# Fitting a nanobody to the helical face of SpoVG

An exposed helix that mixes acidic and hydrophobic side chains poses an awkward chemical problem. A binder must cover the greasy patches without stripping water from nearby carboxylates and leaving them unpartnered. Our target, the putative septation protein SpoVG, presents such a surface.

The target sequence: MEITKIEIRPMQNEGNLKAFCSVIFDNVFIVHSVKVIEGRNGLFVAMPSRKENNGEFRDIAHPIDNSFRLSLEEQVLHRYQEEIGHSHNGLSAHIITEDVKI

The starting nanobody: QVQLQESGGGLVQAGGSLRLSCAASGNISDFLSLGWYRQAPGKEREFVAGIRGDTTAYADSVKGRFTISRDNAKNTVYLQMNSLKPEDTAVYYCAARPRRGSQFYWGQGTQVTVSS

Here is the predicted structure of the unmutated complex.
């Protein structure tokens, strides 16, 4: 299973929710409402979820394989970084503001 | 402050092998994950392989042919590329994601050219 396209919609306001994302798999299946969230240890990717009657949230779509979970998170966060205009850190930082094309 | 430097790229015939290395100037254990991306001319940069702890991940196009590994003593990440195809021709970038923050660190890239 290959991730073939990632659409990023950055949030422009304060808060831990940084972006809504849509992820296309094998050019044939899309998952909406994937999220980039700032947690205590940095950014992570949250899958779409539903609040159940007991008040708990459960993911309605998620990776079941750890290798695929790693791949999904890395690719979504890479696309998020490109969308907000950062491509380098450390010695040669440059803000890329024209790389928004989804 | 971290610098990443790729090496081991070059020209190779189809079916051949290359091993890419990524040397880090900082402590490699300070990263949550390390990986390899590639960019062919006229295409977007794409994920190739990643490593986090003992978990590895690969793009479907390279599974079974490429192997990512790390050597903490040498502060280096490797990409062993076997059974190379012309479609693997690209600039290969080492990437590191910190345990804290949101920014990726990138190397300068190394060219891999696979001739038919």
């Amino acid at each position: 299973m290959e991730i073939t396209k990632i659409e990023i919609r950055p949030m422009q306001n304060e808060g831990n929710l940084k972006a809504f994302c849509s992820v296309i798999f094998d050019n044939v299946f899309i998952v909406h409402s994937v999220k980039v969230i700032e947690g205590r240890n940095g950014l992570f990717v949250a899958m779409p979820s539903r609040k159940e009657n007991n008040g708990e949230f459960r993911d309605i779509a998620h990776p079941i394989d750890n290798s695929f979970r790693l791949s999904l998170e890395e690719q979504v966060l890479h696309r998020y970084q490109e969308e907000i205009g950062h491509s380098h850190n450390g010695l040669s930082a440059h803000i890329i503001t024209e790389d928004v094309k989804i | 402050q971290v610098q990443l430097q790729e090496s081991g790229g070059g020209l190779v015939q189809a079916g051949g092998s290359l091993r890419l290395s990524c040397a880090a100037s900082g402590n490699i254990s300070d990263f949550l994950s390390l990986g390899w991306y590639r960019q062919a001319p006229g295409k977007e940069r794409e994920f190739v392989a990643g490593i986090r702890g003992d978990t590895t991940a690969y793009a479907d196009s390279v599974k079974g042919r490429f192997t990512i590994s790390r050597d903490n003593a040498k502060n280096t990440v490797y990409l062993q590329m076997n059974s190379l195809k012309p479609e693997d021709t690209a600039v290969y970038y080492c990437a590191a994601r910190p345990r804290r923050g949101s920014q990726f660190y990138w190397g300068q890239g190394t060219q891999v050219t696979v001739s038919s």

All structures and outcomes here come from computation, with no affinity measured. Numbering runs sequentially along each chain and follows no antibody scheme. Each mutant is built from, and compared with, the incumbent: the best design so far.

## The CDR loops along the helix

Problem: Binder A57 rests against target S67, L70 and S71, while binder Q103 meets target Q81. What does A57N/Q103N do?

Solution: It scores below the starting design, which stays. The mutant cannot be placed reliably, but asparagine may be too large or polar for alanine's niche.

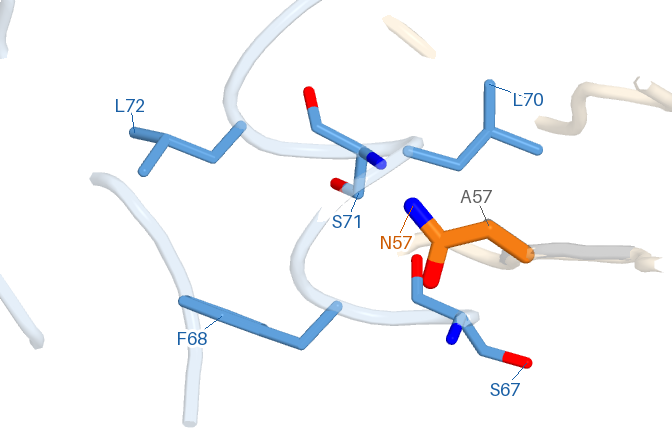
A57N laid onto the earlier pose, with the old side chain gray, the new one orange, and target residues including S67, L70 and S71 blue. Only one of the repeated predictions is pictured each time, with dashes for its possible hydrogen bonds; the description keeps to bonds found in a majority of the models.

Problem: Binder S33 hydrogen-bonds to target E74. Binder R97 forms salt bridges with target E73 and E74, bonds to the L43 backbone and touches L77. How does S33Y/R97Y fare?

Solution: The pair is expected to hurt and is dropped. Its geometry is uncertain, though neutral tyrosines would leave the acids short of a countercharge.

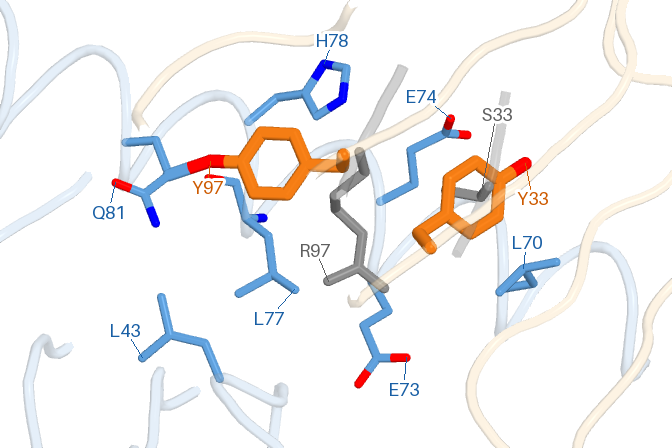
R97Y and S33Y near target L43, E73, E74 and L77.

Problem: Binder A57 still faces target S67, L70 and S71, and binder Q103 faces target Q81. What about A57N/Q103S?

Solution: The predicted effect is negative, so the start stands. No dependable pose emerges. A57N is the shared suspect, although both mutants carrying it also remove Q103.

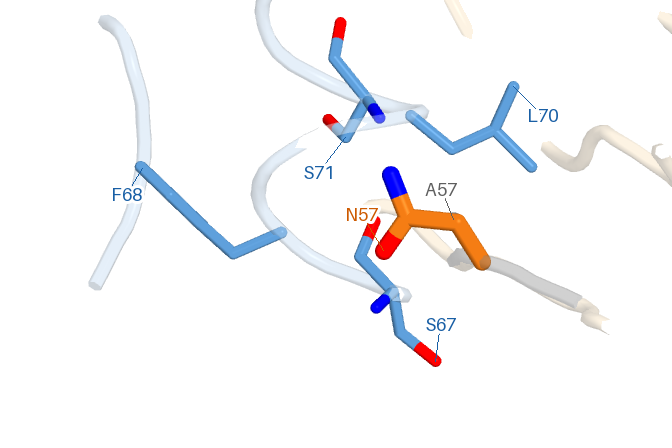
A57N overlaid on the earlier pose beside target S67, L70 and S71.

Problem: Binder A59 has no steady partner, Q103 meets target Q81, and binder F104 lies against target L77 and H78. What follows from A59K/Q103A/F104W?

Solution: The modelled interaction gets stronger, making this the incumbent. W104 spans target E74, L77, H78 and Q81, while K59 only grazes target E2 and A103 grazes target Q81. The broader ring plausibly covers more helix, but the three replacements share the credit.

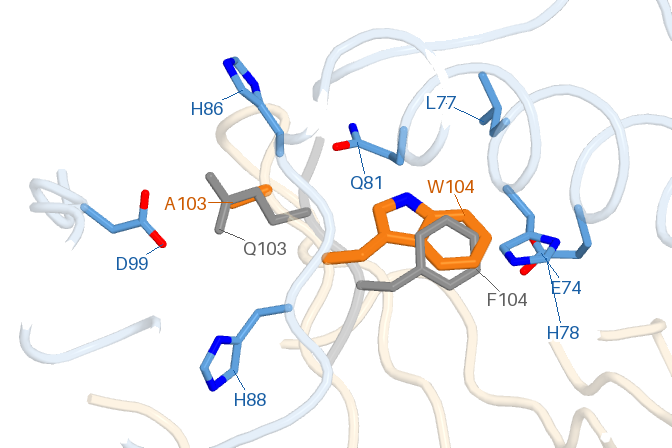
F104W and Q103A with target E74, L77, H78 and Q81.

Problem: Binder G50 and K59 lightly touch target L70 and E2, respectively, and binder Y105 has no lasting contact. Where does G50P/K59I/Y105I land?

Solution: It scores below the incumbent and is discarded. With no trustworthy pose, one guess is that proline distorts the binder's backbone.

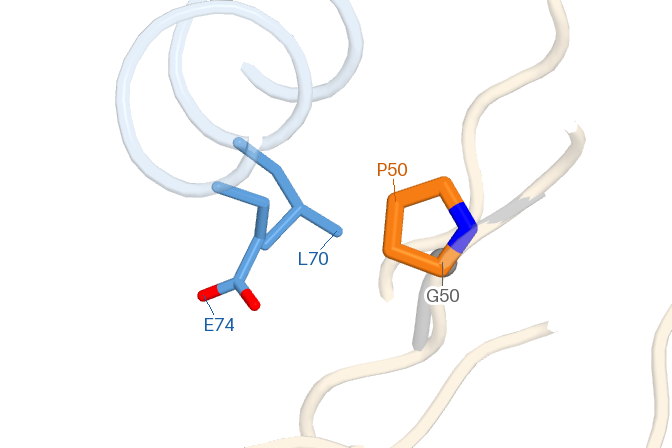
G50P beside target L70 and E74.

Problem: Binder P98 lacks a steady contact, R99 brushes target N41 and G42, and binder W104 covers target E74, L77, H78 and Q81. What does P98G/R99P/W104F change?

Solution: Predicted binding is about level, so the incumbent stays. The pose shifts: F104 keeps target H78 and makes a backbone bond with target H88, while binder R100 engages target R40 and G42. Binder R97 loses its bonds to target L43 and E73. Gains and losses may cancel.

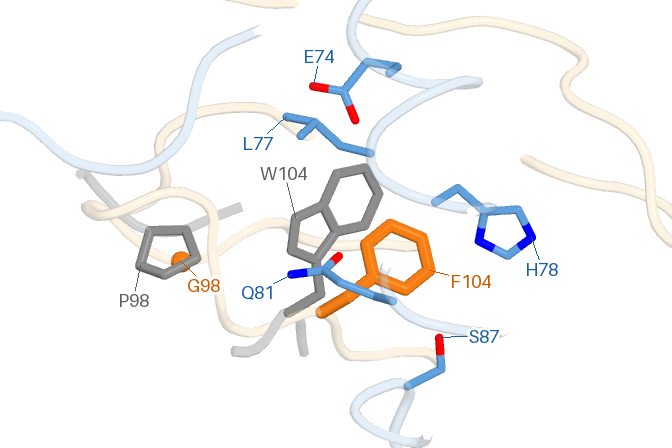
W104F and P98G with target L77, H78 and Q81.

Problem: The backbone of binder T56 bonds to target S67, and binder A57 nestles among target S67, L70 and S71. How does T56I/A57S compare?

Solution: It is predicted to weaken binding greatly and is set aside. No reliable structure explains why, but a polar group at position 57 is again a suspect.

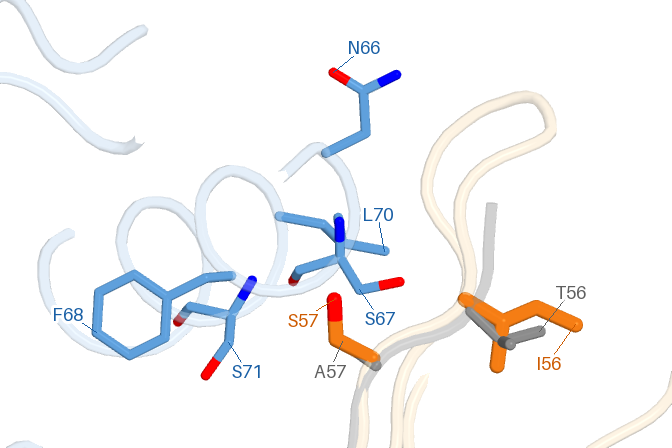
A57S and T56I superimposed on the earlier pose near target S67, L70 and S71.

## The acidic pair and its surroundings

Problem: Binder R97 engages target L43, E73, E74 and L77. Binder K59 skims target E2, and binder Y105 has no steady partner. What comes of K59L/R97L/Y105R?

Solution: The mutant scores far below the incumbent, which remains. Its placement is unresolved. Leucine cannot form salt bridges, and an arginine added elsewhere apparently does not compensate.

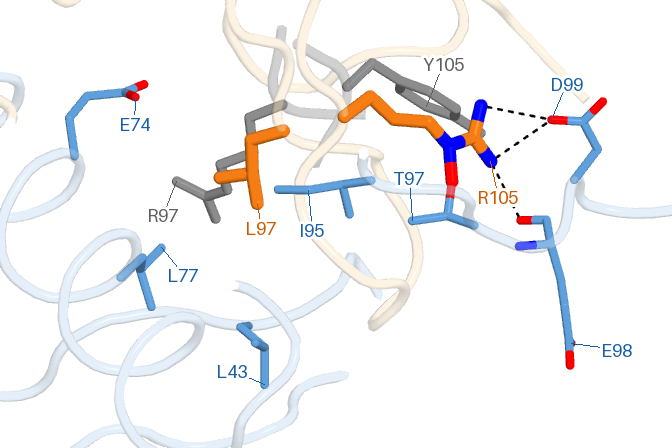
R97L and Y105R with target L43, E74, L77, E98 and D99.

Problem: Binder R52 touches target L70 and pairs with E73, while binder R97 pairs with target E73 and E74. What does R52T/R97E do?

Solution: The predicted effect is strongly negative, and neither replacement is kept. There is no firm pose, but removing two positive charges and adding an acid probably creates repulsion.

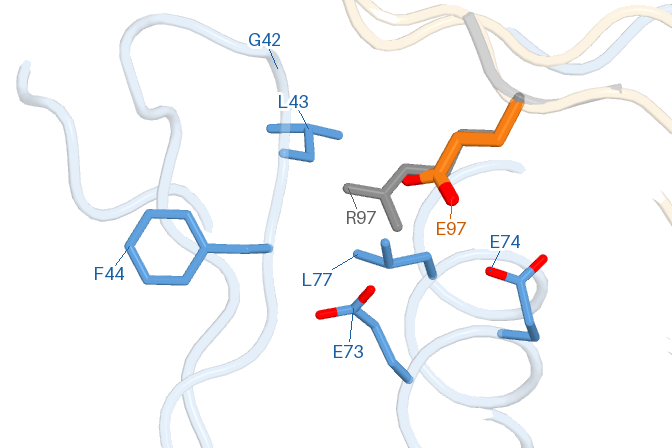
R97E laid onto the earlier pose near target L43, E73 and E74.

Problem: Binder L32 makes no steady contact, and G50 just reaches target L70. What happens with L32K/G50S?

Solution: The modelled interaction gets much stronger, and this becomes the incumbent. S50 sits against target E74 and hydrogen-bonds to it. K32 brushes target N41, and binder S102 eases off target L43. The hydroxyl may satisfy a partly buried acid while lysine adds favorable charge, though neither is tested alone.

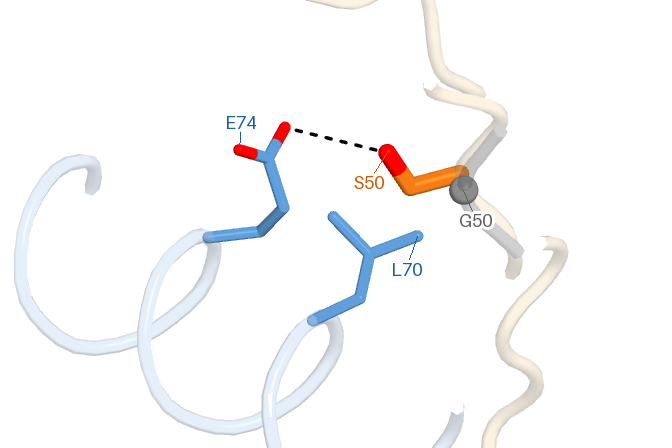
G50S beside target L70 and E74.

Problem: Binder S50 bonds to target E74, binder K59 now forms a salt bridge with target E2, and binder W104 covers target L77, H78 and Q81. How does S50G/K59A/W104F fare?

Solution: These reversions are expected to hurt badly and are rejected. No pose is convincing. The result suggests that at least one of the three side chains matters, even with K32 present.

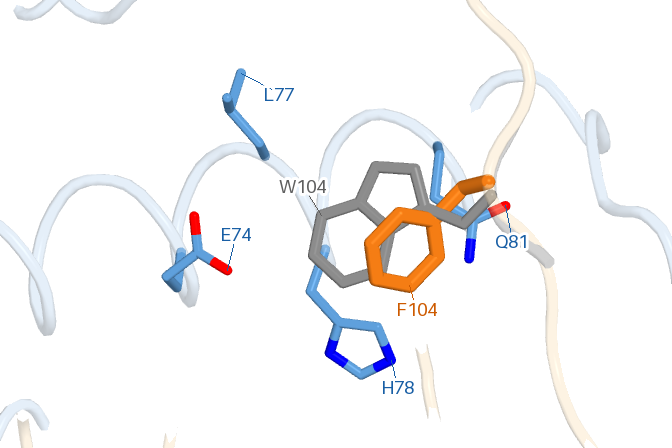
W104F overlaid on the earlier pose beside target L77, H78 and Q81.

Problem: Binder S33 hydrogen-bonds to target E74, while binder Y105 has no regular partner. What is the effect of S33M/Y105F?

Solution: It scores far below the incumbent and is dropped. M33 touches target E74 without the hydrogen bond, and binder S50 loses its packing there. Binder Y37 and S102 gain contacts, but these seemingly cannot repay the loss of a small polar partner for the acid.

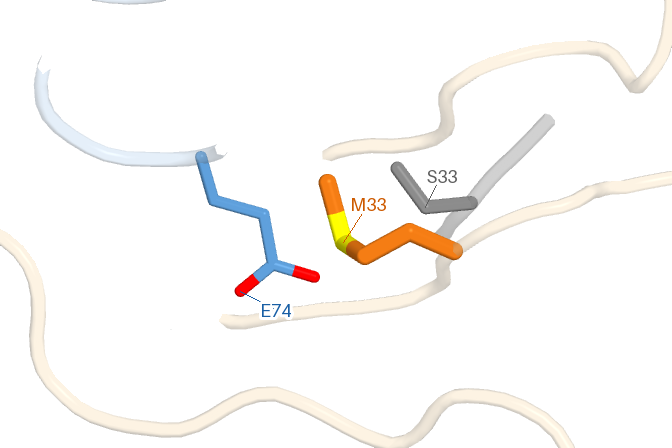
S33M next to target E74.

## The flanks and center of the helix

Problem: Binder T55 lies against target N66 and L70, and binder Y105 still lacks a steady contact. What does T55L/Y105T bring?

Solution: It is predicted to strengthen binding and takes over as incumbent. L55 reaches target S67 as well as N66 and L70, while binder T105 stays unengaged. Better hydrophobic coverage is a likely reason, though T105 could act indirectly.

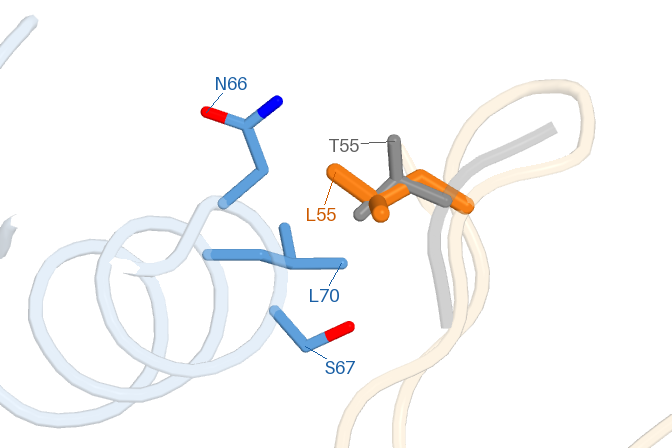
T55L with target N66, S67 and L70.

Problem: Binder S33 bonds to target E74, and binder R97 bridges target E73 and E74 while holding the L43 backbone. Where does S33G/R97Q land?

Solution: The modelled interaction gets much weaker, leaving the incumbent in place. The new contacts are uncertain. Glutamine can donate hydrogen bonds, but the missing charge and hydroxyl probably leave the acids poorly matched.

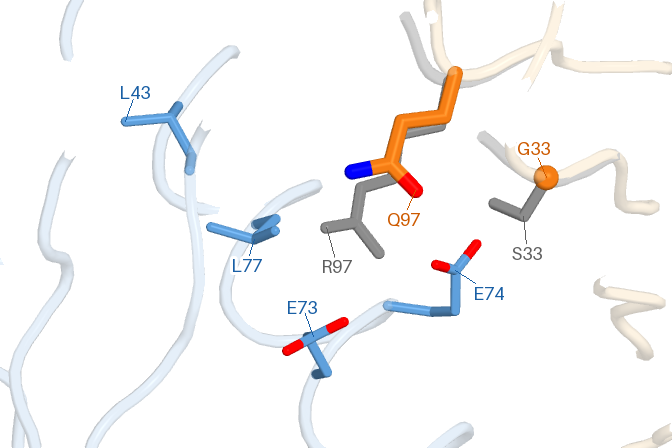
R97Q and S33G placed on the earlier pose with target L43, E73, E74 and L77.

Problem: Binder S50 contacts target E74, binder L55 covers target N66, S67 and L70, and binder W104 covers target L77, H78 and Q81. What about S50G/L55V/W104Y?

Solution: This mutant is expected to hurt considerably and is not kept. Y104 retains those ring contacts and adds hydrogen bonds to target E74, but G50 loses that acid and V55 loses target S67. Thinner CDR2 packing may outweigh the new bonds.

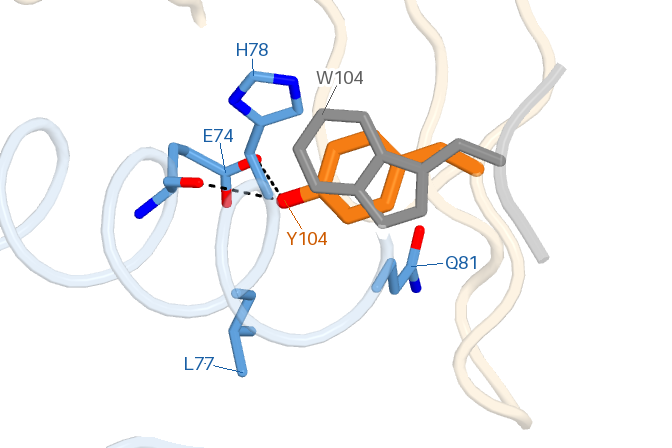
W104Y with target E74, L77, H78 and Q81.

Problem: Binder L55 covers target N66, S67 and L70, while binder S102 skims target L43, Y80, Q81 and I84. How does L55K/S102F compare?

Solution: The predicted effect is negative, so the incumbent holds. F102 settles against target Y80, Q81 and I84, but K55 hardly reaches target L70, and binder A57 loses target S67. The CDR2 loss appears to exceed any CDR3 gain.

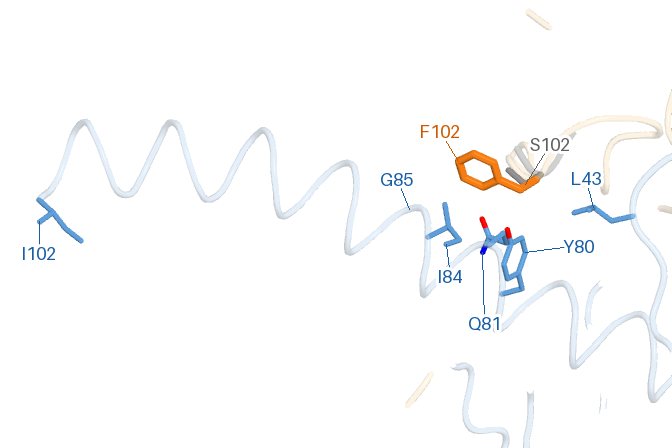
S102F near target Y80, Q81 and I84.

Problem: Binder L55 and S102 have those same neighbors, and binder R100 bonds to the backbone of target R40. What does L55F/R100N/S102V do?

Solution: It scores far below the incumbent and is discarded. F55 keeps only target N66, N100 loses the backbone bond, and V102 meets target I84. A rigid ring may fit less well than leucine, though the lost bond could matter too.

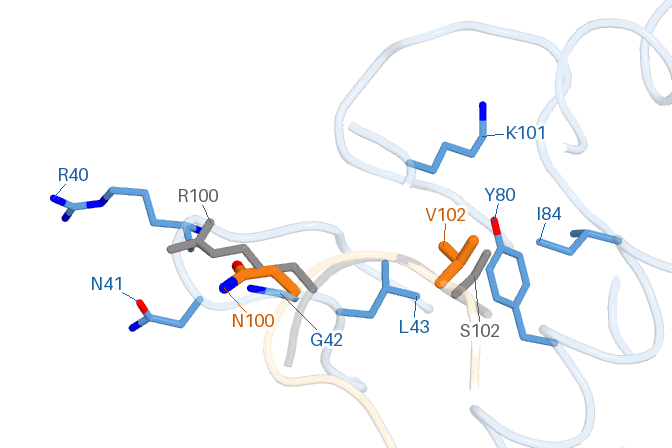
S102V and R100N with target R40, N41, G42 and I84.

Problem: Binder S50 contacts target E74, and binder R97 pairs with target E73 and E74 while touching L43 and L77. What follows from S50A/R97K?

Solution: Binding is predicted to weaken sharply, and the incumbent stays. A50 touches target L70 and E74. K97 keeps target L43 and L77 but loses both salt bridges, although binder K32 picks up target E73. Lysine probably cannot mimic arginine's broad, forked tip, and losing the serine hydroxyl may add to the cost.

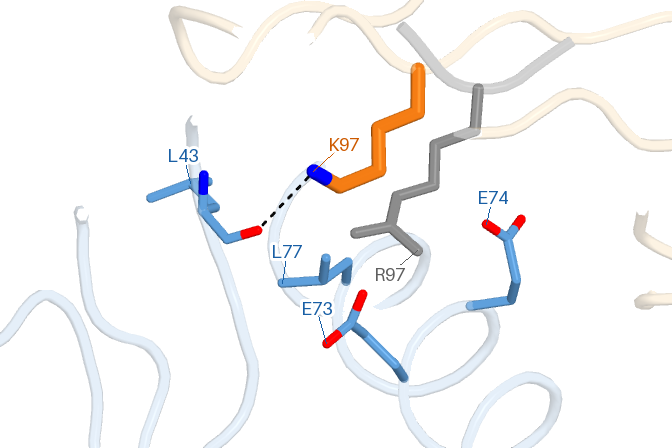
R97K with target L43, E73, E74 and L77.

## What SpoVG wants from a binder

The best design carries L32K/G50S/T55L/A59K/Q103A/F104W/Y105T. It scores far above the start, with a confidently predicted interface.

Its sequence: QVQLQESGGGLVQAGGSLRLSCAASGNISDFKSLGWYRQAPGKEREFVASIRGDLTAYKDSVKGRFTISRDNAKNTVYLQMNSLKPEDTAVYYCAARPRRGSAWTWGQGTQVTVSS

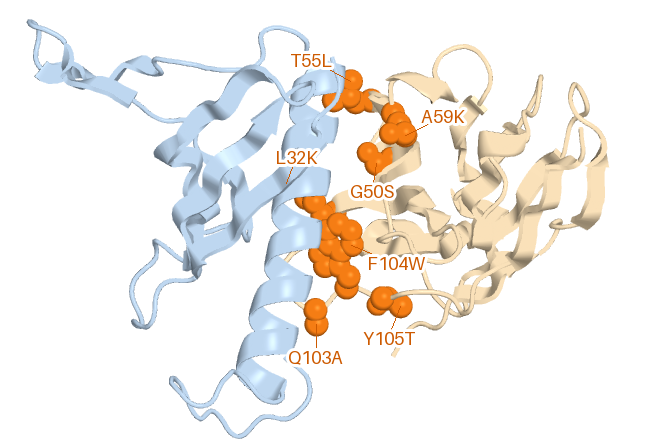
The final complex, with the target pale blue, the binder pale orange and side chains that differ from the start as orange spheres.

At the center, the predictions favor arginines and small hydroxyls around target E73 and E74. Binder R97 bridges both acids, R52 pairs with the first, and S33 and S50 sit against the second. Every mutant replacing R97 scores lower, even with lysine, though each carries other replacements too.

On one flank, the models favor leucine at binder position 55 and a small alanine at 57, both against target S67 and L70. On the other, they favor a broad aromatic, binder W104, over target L77, H78 and Q81, although phenylalanine draws level in one altered loop. Binder Y37, F47 and W106 add framework packing, K59 pairs with target E2, and binder R100 bonds to the backbone of target R40.

The predictions argue against neutral or acidic residues at binder position 97, bulk at 33, polar groups at 57, and giving up S50 or L55. Since replacements always come in groups here, these preferences are inferences. Together they suggest keeping the target's acids partnered and the CDR2 patch snug before seeking extra contacts at the rim.